# Mutations at a nanobody interface with a plasmid stabilization protein

The target was a plasmid stabilization protein from the Chryseobacterium group.

Target sequence: MTWTNKQIVSLLQDVNKVTLDLKNGKFNQFQRYSKDIRSALIGKKHVRMYFRKENESQIRILLFFDMRQNPEKIIDLLR

Starting nanobody, numbered sequentially along the chain: EVQLVESGGRLVRTGGSLRLSCAASGFTISEGFVGWFRQAPGKEREVVAAIFEILGFRWHADSVKGRFTISRDNAKNTVYLQMNSLKPEDTAVYYCAAVHPNIRLGDPPVYWGQGTQVTVSS

This is the structural model for those sequences.
Amino acid sequence: MTWTNKQIVSLLQDVNKVTLDLKNGKFNQFQRYSKDIRSALIGKKHVRMYFRKENESQIRILLFFDMRQNPEKIIDLLR
Amino acid sequence: EVQLVESGGRLVRTGGSLRLSCAASGFTISEGFVGWFRQAPGKEREVVAAIFEILGFRWHADSVKGRFTISRDNAKNTVYLQMNSLKPEDTAVYYCAAVHPNIRLGDPPVYWGQGTQVTVSS
Repeated sequence: MTWTNKQIVSLLQDVNKVTLDLKNGKFNQFQRYSKDIRSALIGKKHVRMYFRKENESQIRILLFFDMRQNPEKIIDLLR
Repeated sequence: EVQLVESGGRLVRTGGSLRLSCAASGFTISEGFVGWFRQAPGKEREVVAAIFEILGFRWHADSVKGRFTISRDNAKNTVYLQMNSLKPEDTAVYYCAAVHPNIRLGDPPVYWGQGTQVTVSS
């Protein structure tokens, strides 16, 4: 499916929003994938962003996953 | 220190071609979002083309499809915008933007370059 201009803009806005929530300590509100890895739905729900807490002031984005792809690819992409 | 530097913008005539470069330092561009945006005088900034490498996603706005191509050279940590069949309507400041995979929570997560001016004359 082809992405729209609005979906791309929304994706960037959502990354900003997630980052702000994490700055305010709201790590546990995000859906858990594993012990240290959480995810957020972004880009009008077309993308799931997976991220790991590195310490109290840093996170690592591990993956932007298009929700239309085979979910078994997530395991390979996150290892 | 993360930095994006655009280059390659100049004056060209209608029908001409240009290649813009976005050189990144302080992070590896192959792991996240990189996109080209443009802003014409008096207009809102718009998305022109984007790459999400892990998604296999390359996107071009309808207004530039068939004329512009986004690409990446991982060895040079650089993203390009090849612009062909240029029209006066393509006149704008062109910016690249990226989401870096290592985010310091005190910093903005989206990084922007300074912009490079493209002017297409009749």

All structures and effects on binding described here were computed, not measured.

## CDR3 against the target's helix and strand

The first variant introduced L105I/P109N into CDR3 of the starting design, the initial reference, and was predicted to bind more weakly. In the reference, binder Leu105 lay against target Leu22, Lys23, Ser57 and Ile59 and shared a backbone hydrogen bond with Ser57. Binder Pro109 rested on Val15, Asn16 and Thr19 of the target helix. The variant could not be placed reliably, leaving its contacts unknown.

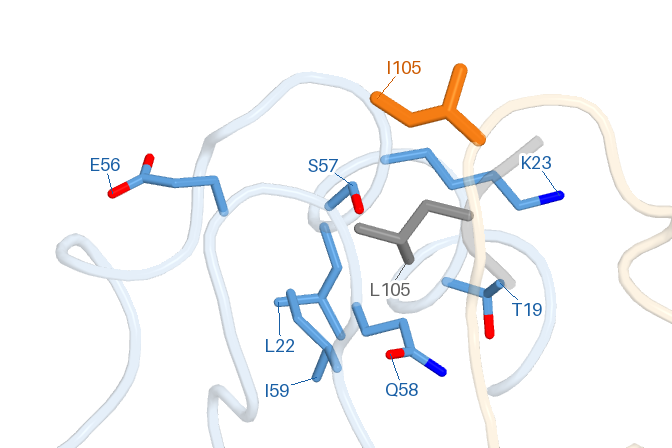
L105I is shown with the old side chain in gray, the new one in orange, and target residues including Leu22, Lys23, Ser57 and Ile59 in blue. Throughout, dashed lines are the polar contacts of just the one model drawn; the text follows the consensus of the predictions, so the two can differ.

With H100A/P109D, the modelled interface deteriorated. Binder position 100 only grazed target Ile61, whether as histidine or alanine. Asp109 kept the proline's contacts with target Asn16 and Thr19 but lost Val15, and binder Asn102 stopped packing against target Arg60. A carboxylate may be a poor substitute for a nonpolar ring on this helix, although the mutations were not separated.

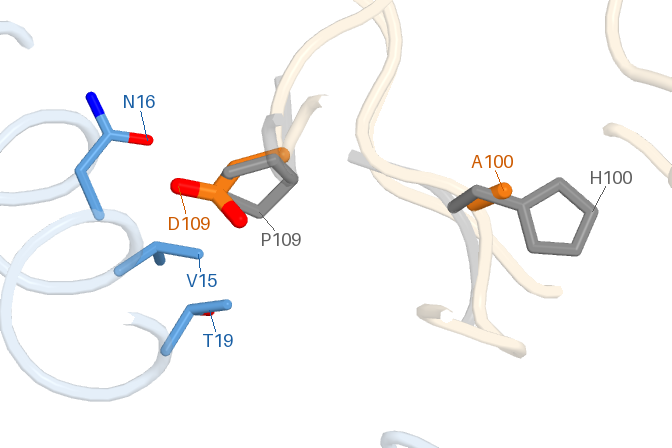
H100A/P109D is shown with target Val15, Asn16 and Thr19.

A50M/L105V produced a large predicted loss. Ala50 in CDR2 had made no consistent contact, whereas binder Leu105 had reached both the target's helix and its strand. No dependable binding geometry emerged for the variant. Valine may be too short to span that gap, but an effect of the bulkier Met50 could not be excluded.

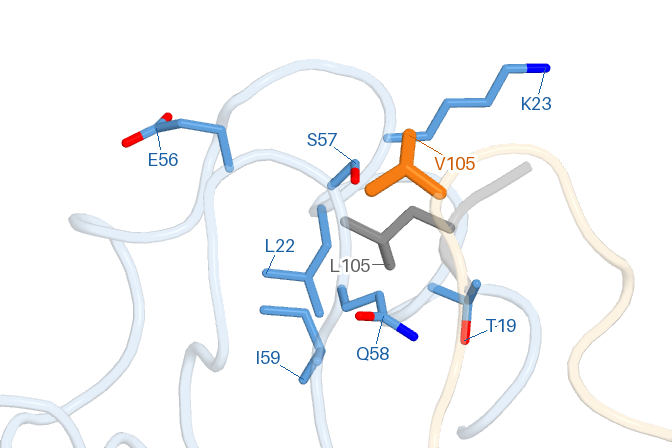
L105V is shown among target Leu22, Lys23, Ser57 and Ile59.

## CDR1 and CDR2 near target Leu12

F33N/F52V was disfavored by the calculation. Phe33 in CDR1 had covered target Ile8 and Leu12, and Phe52 in CDR2 had met target Leu11. The variant's position was too uncertain for contacts to be assigned. Replacing both rings with smaller side chains, one of them polar, plausibly left this aliphatic surface less well covered.

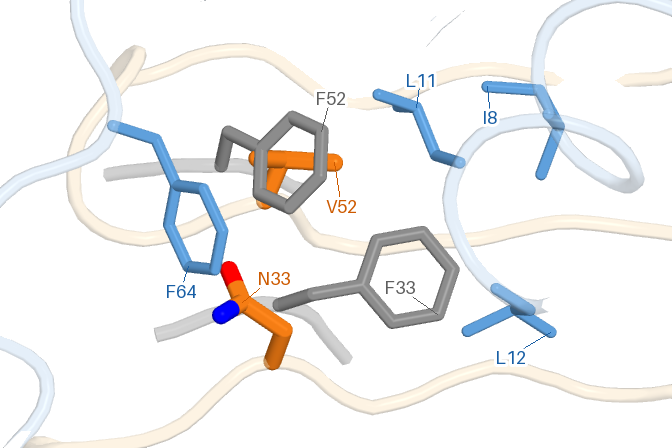
F33N/F52V is shown with target Ile8, Leu11, Leu12 and Phe64.

The single mutation A50W left predicted binding about the same and was not kept. Unlike alanine, the tryptophan reached target Leu12. Binder Phe33 lost that residue and met target Phe64 instead, while binder Phe52 gained target Trp3. The larger side chain appeared to redistribute hydrophobic packing without a net benefit.

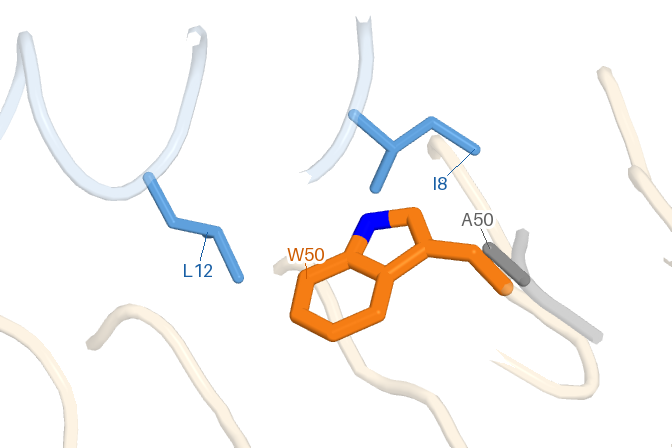
A50W is shown beside target Ile8 and Leu12.

## The CDR3 strand pairing and its surroundings

The modelled interface deteriorated sharply with V99A/I103H. Binder Val99 had only brushed target Leu12, Val15 and Ile61. Binder Ile103, however, had packed against target Ile59 and Ile61 while hydrogen bonding to Ile59, backbone to backbone. The variant had no reliable placement. Isoleucine is hydrophobic and suits an extended backbone, so its replacement by a polar ring was a likely, though untested, cause.

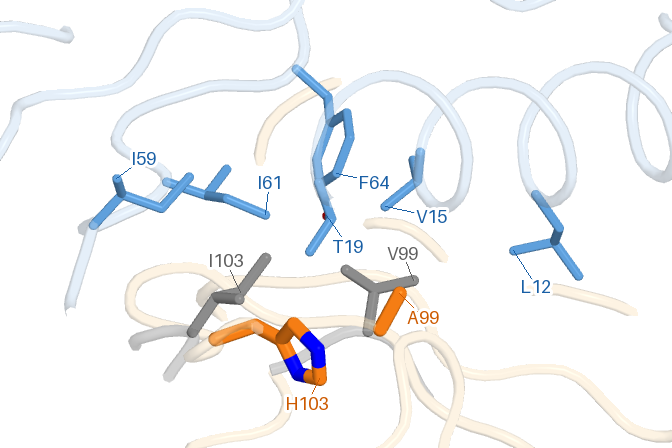
V99A/I103H is laid onto the earlier design's pose, with target Leu12, Val15, Ile59 and Ile61.

H100D gave a predicted gain and became the reference. Binder His100 had made only glancing contact with target Ile61, and the aspartate had no persistent partner on the target. Elsewhere, binder Arg104 lost its packing against target Gln58, as did binder Pro109 against target Val15. The contacts did not explain the gain.

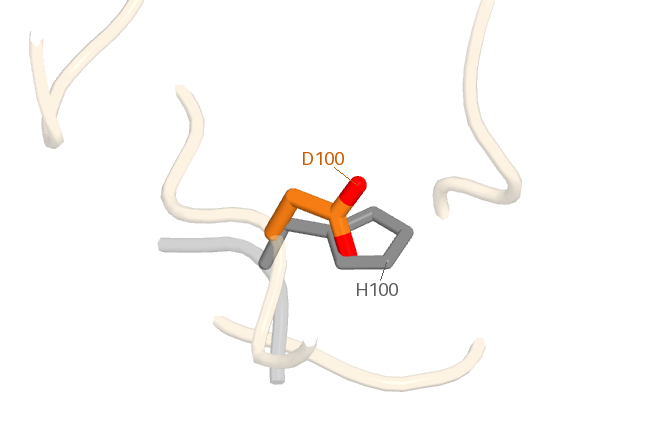
H100D is shown with no target residue close enough to be drawn.

Built on this reference, E31D/P109T was predicted to bind more weakly. Glu31 in CDR1 had formed a salt bridge with target Arg60, which the shorter aspartate scarcely reached. Binder Thr109 retained target Thr19 but lost Asn16, and binder Leu105 lost target Leu22. New contacts from binder Ile103 to target Thr19 and from the binder's Asp107 backbone to target Lys23 apparently did not compensate. Conserving a charge had not conserved its interaction.

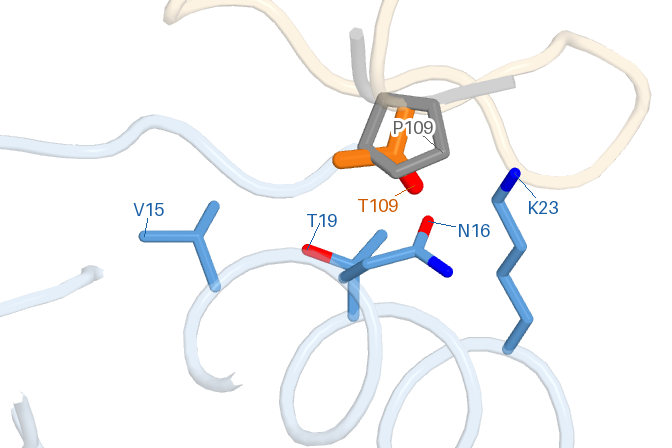
P109T is shown with target Val15, Asn16, Thr19 and Lys23.

F57V/V110Y was neutral in the calculation, so the reference stood. Phe57 in CDR2 had rested on target Trp3, while valine found no lasting contact. Position 110 in CDR3 remained at the margin of target Leu12 and Asn16 despite its new ring. Added packing from binder Ile103 and Leu105 to target Thr19, and from binder Arg104 to target Gln58, may have offset the missing aromatic contact.

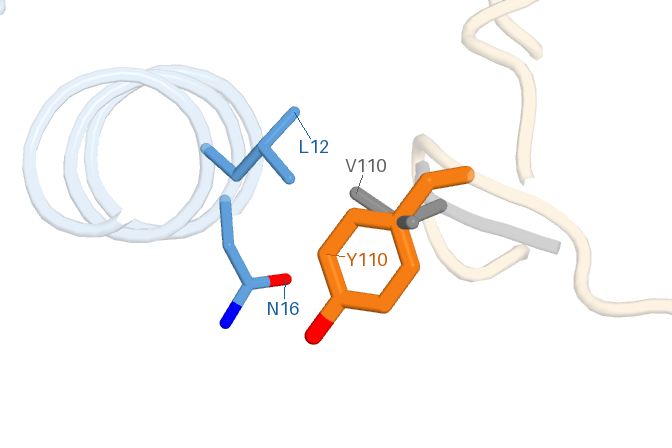
V110Y is shown near target Leu12 and Asn16.

P101Y/L105T was strongly disfavored by the calculation. Binder Pro101 had lain against target Arg60 and Ile61, pairing its backbone with that of Ile61, and binder Leu105 had paired similarly with target Ser57. No trustworthy arrangement of the new complex was found. Both ends of the pairing may have suffered, since tyrosine lacks proline's backbone restraint and threonine lacks leucine's hydrophobic reach.

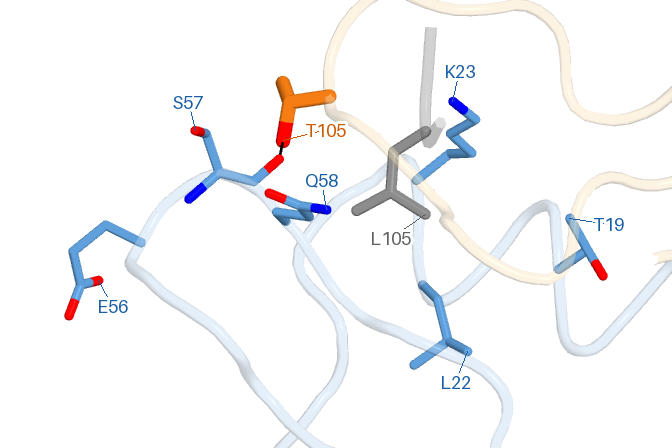
L105T is shown among target Leu22, Lys23 and Ser57.

A predicted loss followed N102G/P109S. Binder Asn102 had both packed against and hydrogen bonded to target Arg60, whereas glycine made only faint contact with Arg60 and Ile59. Neighboring binder Pro101 also lost its packing on that arginine. Binder Ser109 kept target Thr19 but not Asn16. Either the lost contacts or a more flexible CDR3 could have accounted for the result.

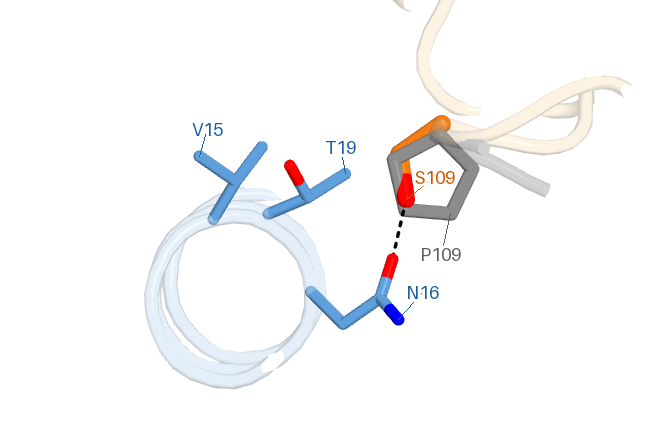
P109S is shown with target Val15, Asn16 and Thr19.

F33N/R104K was predicted to bind more weakly. Binder Phe33 had covered target Leu12, but asparagine merely skimmed target Phe64, and binder Phe52 lost target Leu11. In CDR3, Lys104 packed against target Gln58 more closely than arginine had, and Pro109 regained target Val15. Both variants containing F33N were disfavored, suggesting a need for hydrophobic bulk there, although neither isolated it.

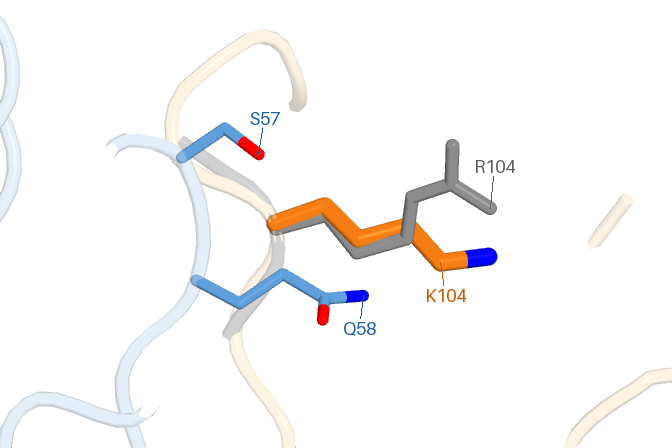
R104K is shown beside target Ser57 and Gln58.

## CDR2 between the target's N-terminus and Phe64

With L55G/W59S, the modelled interface improved, and both mutations joined H100D in the reference. Binder Leu55 had packed against target Phe64, while glycine only brushed target Leu62, Leu63 and Leu77. Binder Trp59 had contacted target Trp3, Asn5 and Ile8 and hydrogen bonded to the Trp3 backbone, whereas serine lightly touched target Met1 and Trp3.

Elsewhere, binder Phe33, Phe57 and Pro109 gained target Ile8, Gln69 and Val15, respectively, while binder Phe52 lost target Ile8 and binder Pro101 lost its packing on target Ile61. Smaller side chains may have let CDR2 settle differently, but neither mutation could be credited alone.

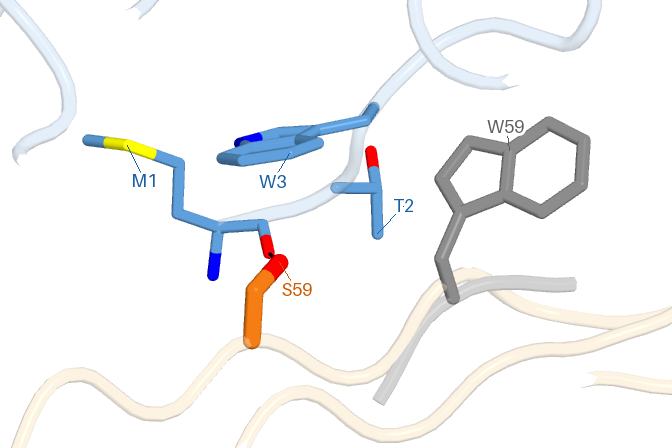
W59S is shown with the old binder laid onto the new pose, near target Met1, Thr2 and Trp3.

F57Y made no appreciable difference to predicted binding and was not carried forward. Binder Phe57 now lay against target Asp66 and Gln69, and tyrosine retained only Gln69. The added hydroxyl offered no evident advantage, even among polar neighbors.

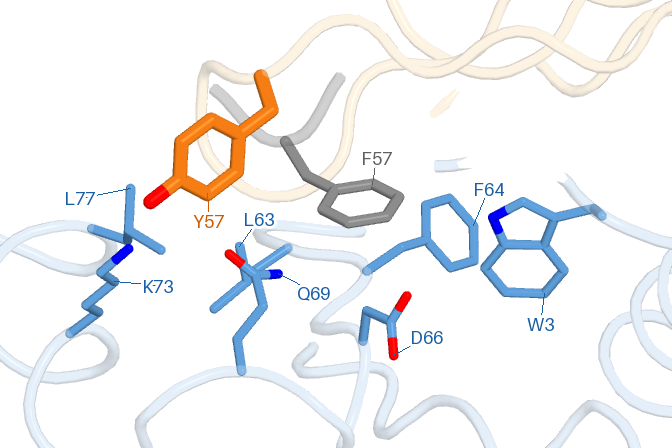
F57Y is shown with target residues including Trp3, Asp66 and Gln69.

F52D/G106D was predicted to bind more tightly and became the reference. Binder Phe52 had packed against target Trp3 and Leu11, whereas Asp52 only grazed target Trp3 and Phe64. In CDR3, Asp106 just reached target Lys23, where glycine had had no regular contact.

Binder Ile54 gained a backbone-to-backbone hydrogen bond with target Phe64, binder Pro101 recovered its packing on target Ile61, and binder Phe57 left target Gln69. The benefit may therefore have come from better backbone pairing, since neither aspartate made substantial contact itself.

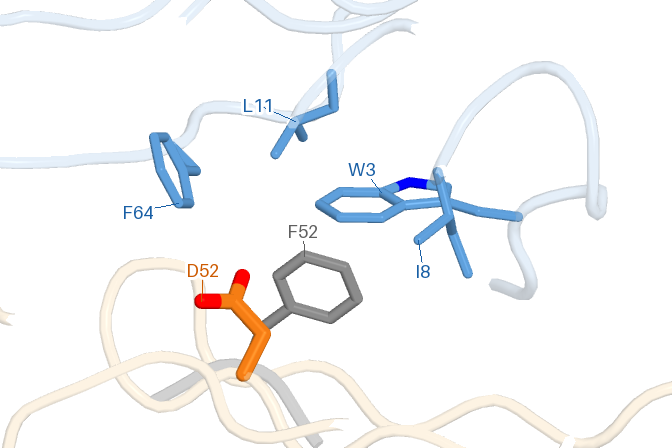
F52D is shown with target Trp3, Ile8, Leu11 and Phe64.

F57M/R104A left predicted binding essentially unchanged, and the reference was retained. Binder Phe57 had shifted onto target Met1, Thr2 and Trp3, and methionine met the same residues. Binder position 104 stayed at the fringe of target Ser57 and Gln58, while binder Asp52 gained packing against target Trp3. Neither the ring nor the positive charge appeared essential.

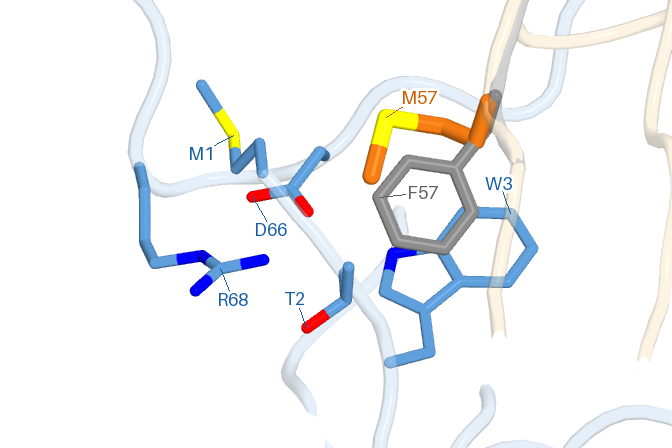
F57M is shown with target residues including Met1, Thr2 and Trp3.

## The interface as a whole

The best design carried F52D/L55G/W59S/H100D/G106D. Its interface was modelled with confidence, and the calculation favored it over the start by a large margin.

Final sequence: EVQLVESGGRLVRTGGSLRLSCAASGFTISEGFVGWFRQAPGKEREVVAAIDEIGGFRSHADSVKGRFTISRDNAKNTVYLQMNSLKPEDTAVYYCAAVDPNIRLDDPPVYWGQGTQVTVSS

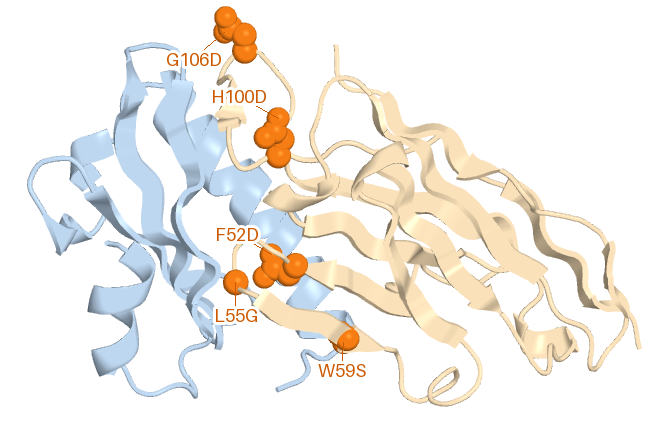
The whole final complex is shown with the target in pale blue, the binder in pale orange and the side chains that differ from the start as orange spheres.

The predictions favored a binder that paired its backbone with the target's: binder Pro101, Ile103 and Leu105 with target Ile61, Ile59 and Ser57, and binder Ile54 with target Phe64. The preferred CDR3 kept a rigid proline at 101, a hydrogen-bonding asparagine at 102 for target Arg60, and aliphatic side chains at 103 and 105.

Along the target helix, the favored surface was nonpolar. Binder Phe33 and framework Phe37 covered target Ile8 and Leu12, flanked by binder Val47 and Val110, while binder Pro109 lay on target Val15, Asn16 and Thr19. The calculation also preferred small residues at binder positions 55 and 59, with Ser59 ultimately hydrogen bonding to the target's Trp3 backbone, and aspartates at 52, 100 and 106, which made little direct contact. Binder position 57 tolerated several side chains.

The changes to avoid in the binder were β-branched residues at 105, polar replacements for Phe33, Ile103 or Pro109, and removal of Pro101 or Asn102. Each of these predicted liabilities was inferred from paired mutations, with the most consistent evidence at positions 105 and 109.